The target is a MAE-28990/MAE-18760-like HEPN domain-containing protein from a Chloroflexota bacterium: MSGTSHILDPEKIDSDALKLNLMISSLYLFTFELLRLSMVGGVKGHFLLQGEYSPDEINELKELDSKMKDLGEDLGESAFEVYQSQLDRFNEAVGMEYDTPDNHLLLPCANWLRANNVVSADDVATVGRIRDHRNQIAHEMPSFLFESGHDVDVDLLTQTREILRKVDLFWFRMDIHFDPTTLEEIDTSEIPDEEVFSGRDAFLALASSAVSEYAKQVFPGSGDPVH

The starting design, an 81-residue minibinder, is: MERKVTEAELQLAHFYFQVIVSIRRRYGDDFDYTSEDVFKFILEASDEELDRLYEKYKESLNNPEANFKAARELIKAIEKI

Backbone model:
Amino acid sequence: MSGTSHILDPEKIDSDALKLNLMISSLYLFTFELLRLSMVGGVKGHFLLQGEYSPDEINELKELDSKMKDLGEDLGESAFEVYQSQLDRFNEAVGMEYDTPDNHLLLPCANWLRANNVVSADDVATVGRIRDHRNQIAHEMPSFLFESGHDVDVDLLTQTREILRKVDLFWFRMDIHFDPTTLEEIDTSEIPDEEVFSGRDAFLALASSAVSEYAKQVFPGSGDPVH
Amino acid sequence: MERKVTEAELQLAHFYFQVIVSIRRRYGDDFDYTSEDVFKFILEASDEELDRLYEKYKESLNNPEANFKAARELIKAIEKI
């Protein structure tokens, strides 16, 4: 029971430090997943024109296709073939082959966003470092929870939020928005960037603030580990 | 007058359907367009209107801002019918 050789001994674990390390690690992994969904999911969704269909939507598309074919003698492509063509265009645009796993698409999609002036070349390089650090946290989680000197890179966490904001704002500007009461289209080009926000933005702000407040409570006088 | 559906009109119908699906997911039952509306629009719109909308759709394939504009033009055209 003496010393640090019993790092997993429940009676010797500093629960405040463990809680903080768990909170920061979880925030990083969660914020990274949001970045990946926004970059990969967003770019793929742009080429697949609104993402995957539900079974009911597939049936509706097949019904439309059948009605169109009843009037055409030589139409060529089915709805499924058009969907496949959209996926091919995505792979060409990001410079990847068919069947590339989603976890290999992050940097190709980040480069597509750079080519469209959404993020900078420095941002793309930072995304690579963000992913590498995320992989390190996932692979070495016990070290990040229990060992001093294995710290989550809070500067990369901040940069993750900043890059995510740029990408999410881009997708917001791309989408069609309607006033839910009048069903009239809202012109989002007139909305200032600082007024664009989502529940996701609010959650990340609250989560980051909570982690910072807890860190100040546990380690008085230390710097802000998250903000 | 009997008319044939072209491959360009099929592509436009699929794009329109994708726009409708996106809007229904965000706005729910208040937005009541369906694939029947897509089919009806393709049959009833003039060839000139369909050609114009198809050219807008083609512009959207490589230009994210044009995608937004093409979808907006489709919604306006639907409202006329």

The site spans a helical stretch of the target from E57 to L71, its flanking loops, and a patch around M174 and F178. The binder meets it mainly with helices 1, 2 and 4. All structures and effects on binding here are computed predictions, plausible but unmeasured. Each variant is built on the current lead and compared with it.

Y57I replaces a tyrosine in binder helix 3 that makes no steady contact with the target. The variant ranks far worse and has no reliable binding pose. The contacts don't explain this, though the ring may support the binder's own fold.

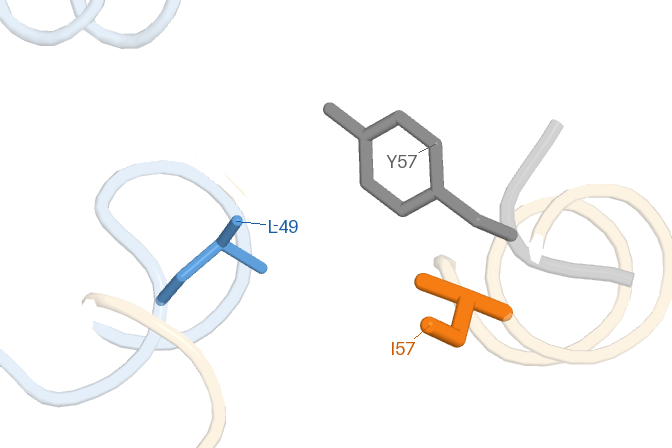
Y57I overlaid on the earlier pose near target L49, with the old side chain gray, the new one orange and target residues blue. Here and below, any dashes link polar atoms that lie close in one sampled model; the description keeps to bonds found in a majority of the models.

E7K reverses a charge in helix 1, where the glutamate sits close to the target's E77. Predicted affinity is higher, and this becomes the current lead. The lysine rests against target L75, and removing the repulsion between two acids is the likely benefit.

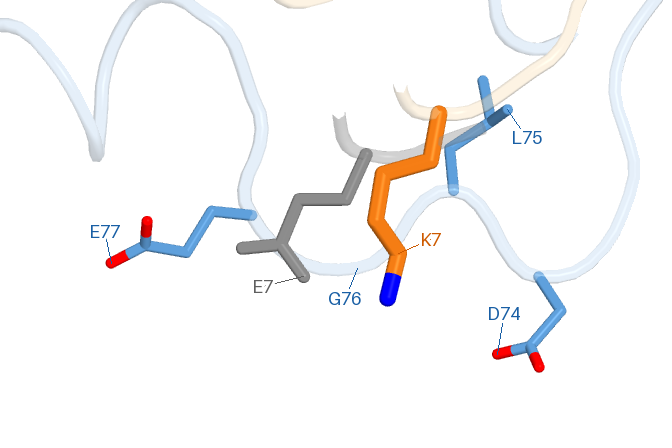
E7K beside target D74, L75 and E77.

R24A removes a helix 1 arginine that forms a salt bridge with target E60. It ranks far worse, with no dependable placement on the target. That charge pair probably helps anchor the helix on this acidic surface.

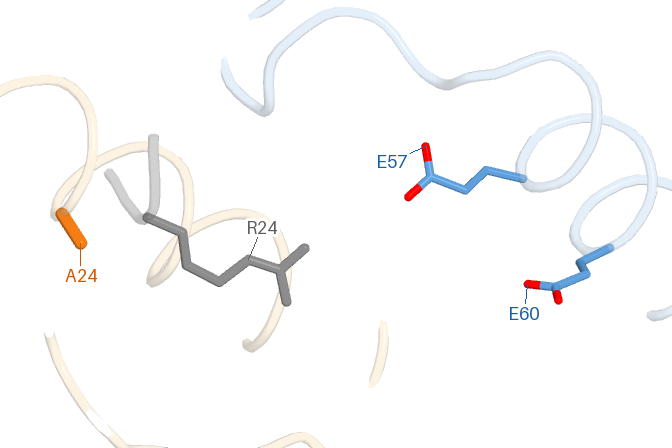
R24A with target E57 and E60.

In helix 4, N67F replaces an asparagine that only grazes the target's H46 and L49. Predicted affinity is lower. The ring does lie against H46, but it cannot hydrogen bond as an amide can, which may matter beside a histidine.

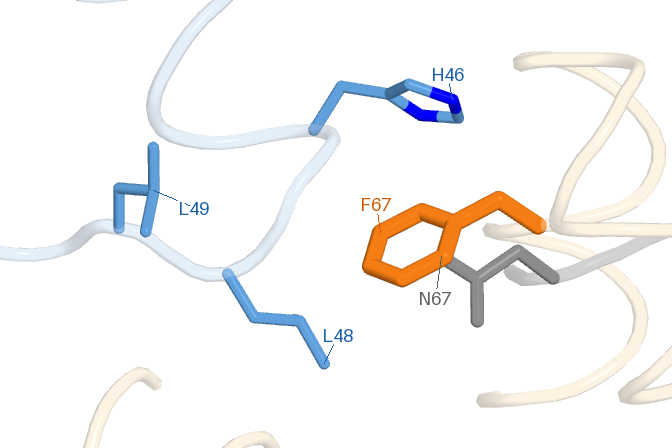
N67F near target H46, L48 and L49.

L10Y/S22Y/N67Q/F68A changes helices 1 and 4 together. On the target, the old leucine touches M68 and L75, the serine touches Q50, the asparagine brushes H46 and L49, and the phenylalanine contacts L49, M174, D175 and I176. The combination ranks better and is carried forward.

Binder Y10 keeps the leucine's partners and adds a hydrogen bond to target D65. Binder Y22 hydrogen bonds to target D175, binder Q67 bonds to the backbone and side chain of target H46, and the small A68 retains only target M174. The new hydrogen bonds plausibly help, but no single mutation can take the credit.

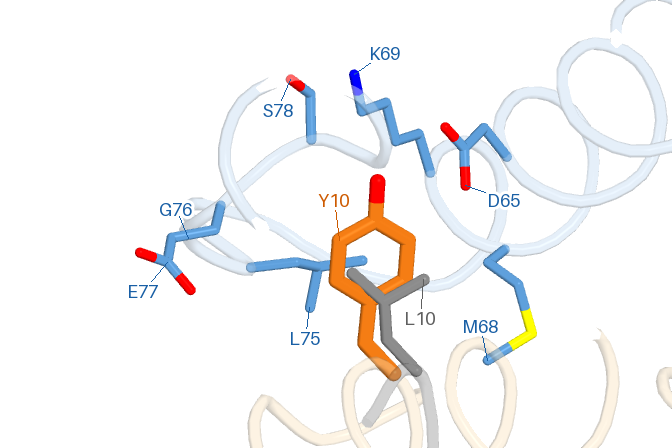
L10Y among target D65, M68, L75 and E77.

Y10I swaps out the tyrosine that contacts target D65, M68 and L75. The result ranks worse. Isoleucine reaches only L75, suggesting that this position benefits from a longer side chain that covers the methionine and offers the aspartate a hydroxyl.

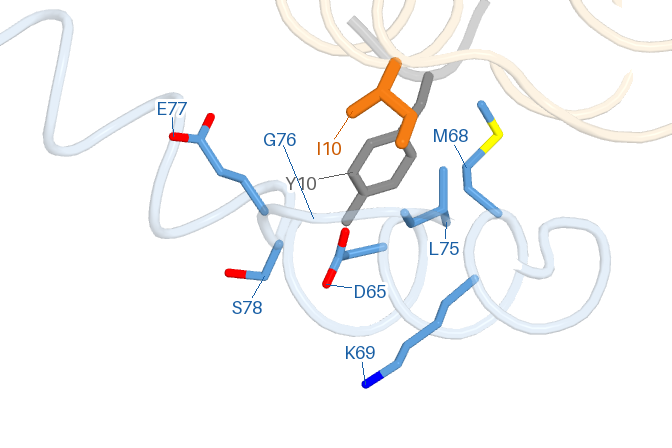
Y10I with target D65, M68 and L75.

V21R lengthens a helix 1 side chain that sits against target Q50, Y53 and E57. Predicted affinity is essentially unchanged, so valine stays. Arginine keeps those partners, adding a salt bridge to E57 and a hydrogen bond to the target's G51 backbone. Binder Y27 and F31 lose contacts with target F178, perhaps offsetting the gain.

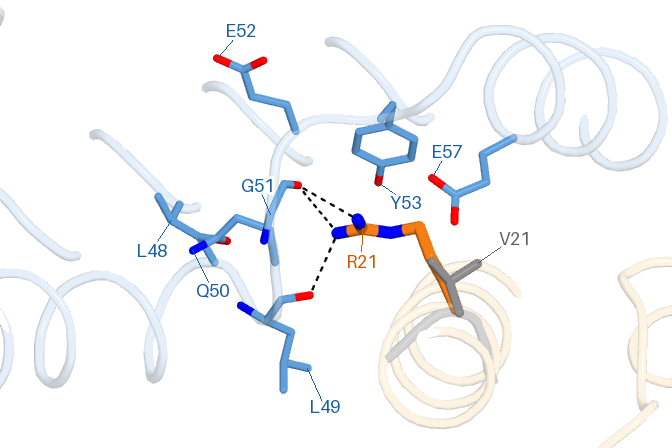
V21R near target Q50, G51, Y53 and E57.

S60A takes the hydroxyl off a helix 3 serine that barely reaches target H46. This variant ranks worse. Alanine has no steady target contact, and nearby binder residues P64 and Q67 lose packing against target W112 and H46, respectively. The serine may help position the start of helix 4.

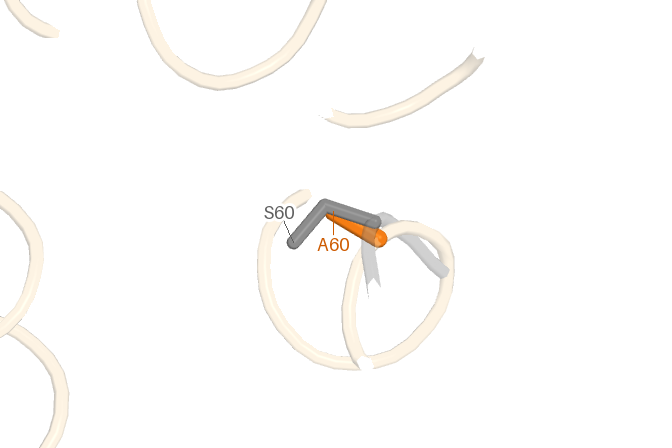
S60A, with the old binder overlaid on the new pose and no target residue close enough to draw.

V21Q puts an amide in place of the valine lying against target Q50, Y53 and E57. The ranking holds about level, and valine remains. Glutamine gives up Y53 and hydrogen bonds to target E60, while binder Y27 and F31 again lose target F178. The position seems tolerant, with no net reward for extra polar bonds.

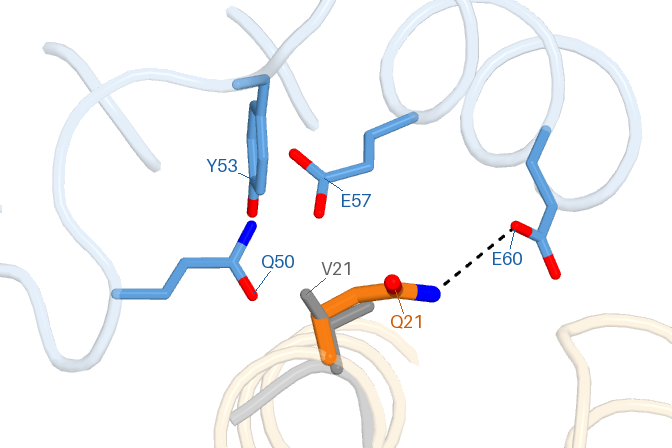
V21Q with target Q50, Y53, E57 and E60.

S60L brings a larger, nonpolar side chain to the serine at the edge of target H46. Predicted affinity is far lower. Leucine finds no steady partner, and binder P64 loses its contact with H46. Since alanine also ranks worse, the serine's hydroxyl may matter to local structure, with added bulk disturbing it further.

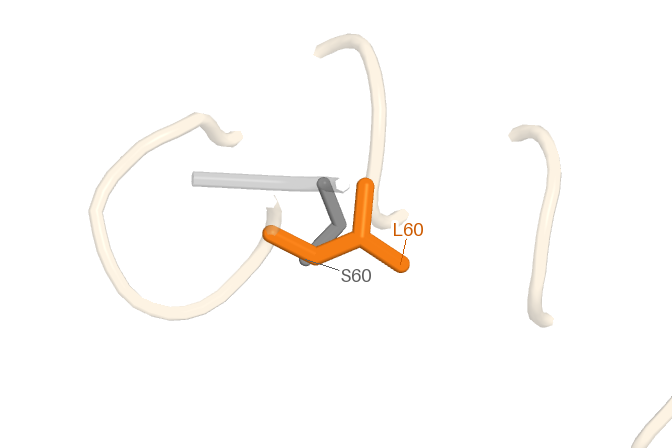
S60L, with the old binder overlaid on the new pose and no target residue within drawing range.

E36V removes a helix 2 glutamate that pairs with target K67 but also lies near target E63. It ranks about the same and is not kept. Valine only skims K67, so the lost attraction and relieved repulsion may roughly cancel.

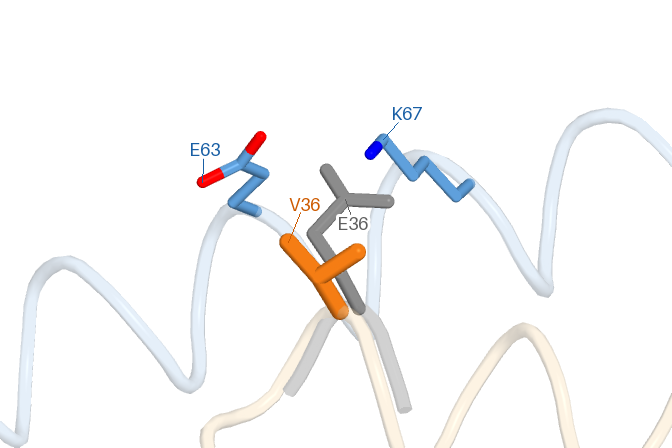
E36V beside target E63 and K67.

L61V shortens a helix 3 leucine in marginal contact with target H46, F47 and R89. Predicted affinity hardly moves, and leucine stays. Valine brushes the same residues, consistent with a side chain that contributes little to the interface.

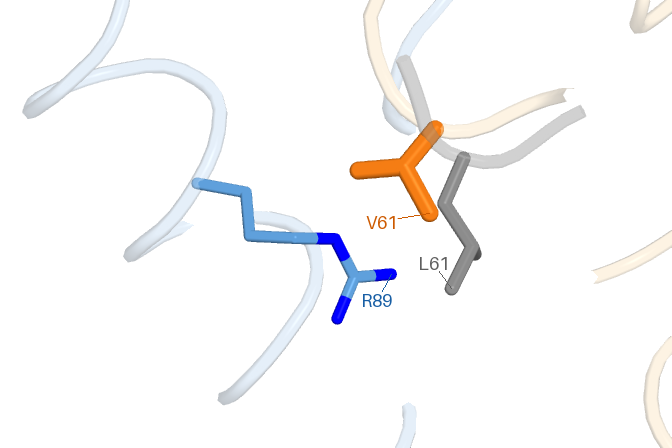
L61V near target R89.

Y27L/F31Y/E65S/R72S alters residues facing the far end of the target chain. Binder Y27 contacts target F178 and hydrogen bonds to its backbone, F31 touches target F178 and L183, and E65 grazes target M174. Binder R72 bonds to the target's D175 backbone and forms a salt bridge with its E185.

The set ranks worse. Binder L27 barely reaches target L183, Y31 and S65 have no steady partners, and S72 makes only a hydrogen bond to target E185. Losing both aromatic packing and a charge pair probably costs something, though the effects cannot be separated.

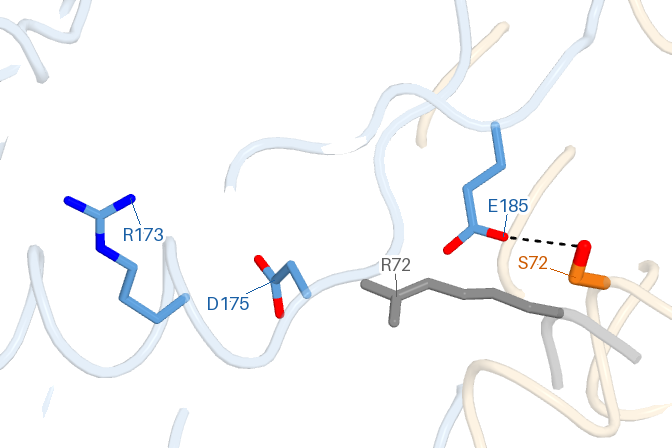
R72S with target R173, D175 and E185.

Next comes Y10L/H14V/Y22F/L61P. Binder Y10 and H14 both hydrogen bond to target D65, with the histidine also touching target S78 and A79. Binder Y22 bonds to target D175, and L61 is in light contact around target H46. This variant ranks far worse, and no convincing pose emerges. It removes hydrogen-bond donors facing both aspartates and puts a proline into helix 3, and either could be responsible.

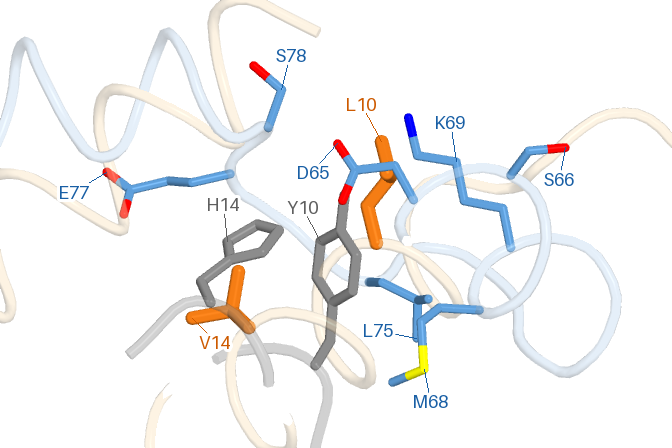
Y10L and H14V overlaid on the earlier pose near target D65, M68, L75 and S78.

R3L replaces an arginine in the binder's opening loop that scarcely touches target L71. Predicted affinity is lower. Leucine makes the same faint contact, so the contacts offer little explanation, although losing a positive charge may be unhelpful against so acidic a site.

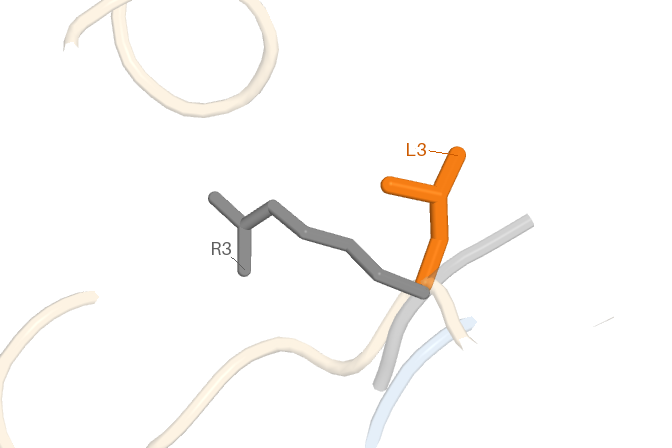
R3L, with no target residue near enough to be shown.

E65I exchanges a helix 4 glutamate that just reaches target M174 for a branched hydrocarbon. It ranks better and takes over as the current lead. Isoleucine settles against target F170, M174 and H177, a largely nonpolar patch that likely suits it better than a carboxylate. Nearby, binder I23 and Y27 lose contact with target F178 while Y22 gains it, so some rearrangement accompanies the improvement.

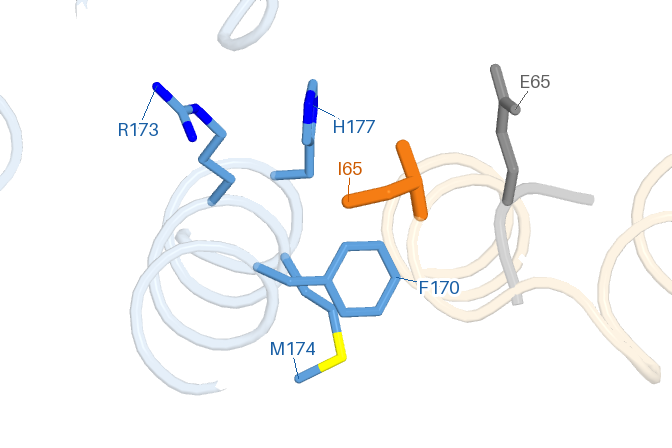
E65I against target F170, M174 and H177.

V5I enlarges a loop valine that touches target M68, L71 and L75 and shares a backbone hydrogen bond with L71. The ranking is much the same, so valine is retained. Isoleucine keeps M68, L71 and the backbone bond but loses L75, and the extra carbon appears to add nothing.

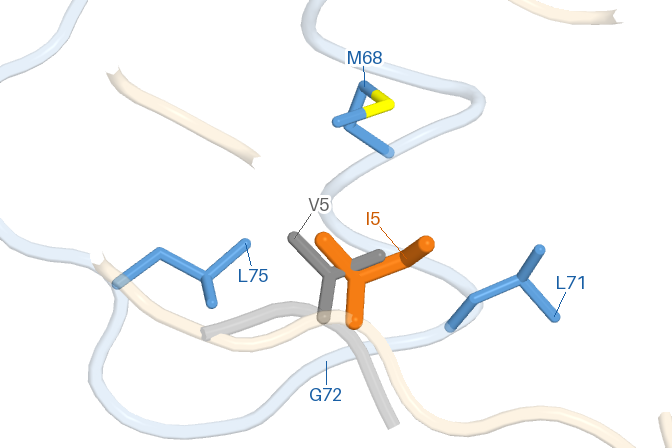
V5I with target M68, L71 and L75.

The best design overall carries E7K/L10Y/S22Y/E65I/N67Q/F68A. It ranks far better than the start, and its interface is confidently predicted.

Its sequence is: MERKVTKAEYQLAHFYFQVIVYIRRRYGDDFDYTSEDVFKFILEASDEELDRLYEKYKESLNNPIAQAKAARELIKAIEKI

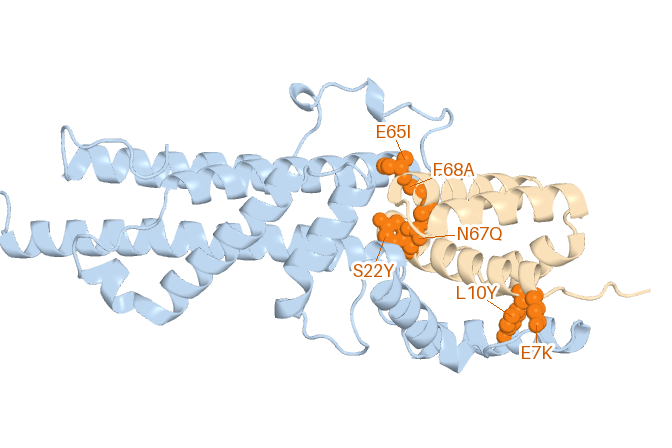
The final complex, with the target pale blue, the binder pale orange and side chains that differ from the start as orange spheres.

Against this target, the predictions favor a binder that covers the nonpolar patches and gives the surrounding acids partners. Binder V5, F39, I42 and L43 cover the strip formed by target L64, M68 and L71, while binder F17 lies against target Y53 and L61. Binder P64 and I65 meet the patch around target F170 and M174, where isoleucine is preferred to glutamate. On the polar side, the predictions favor arginine at binder position 24 facing target E57 and E60, lysine over glutamate at 7, and tyrosine over isoleucine at 10 by target D65. Binder H14, Y22 and Q67 add hydrogen bonds to target D65, D175 and H46, respectively, though their individual worth is untested.

Binder positions 5, 21, 36 and 61 tolerate the single mutations tried. The predictions argue against an acid at 7, phenylalanine at 67, and stripping the aromatic and charged contacts at 27, 31 and 72 together. They also favor keeping binder R3, Y57 and S60, which matter despite making little or no contact with the target.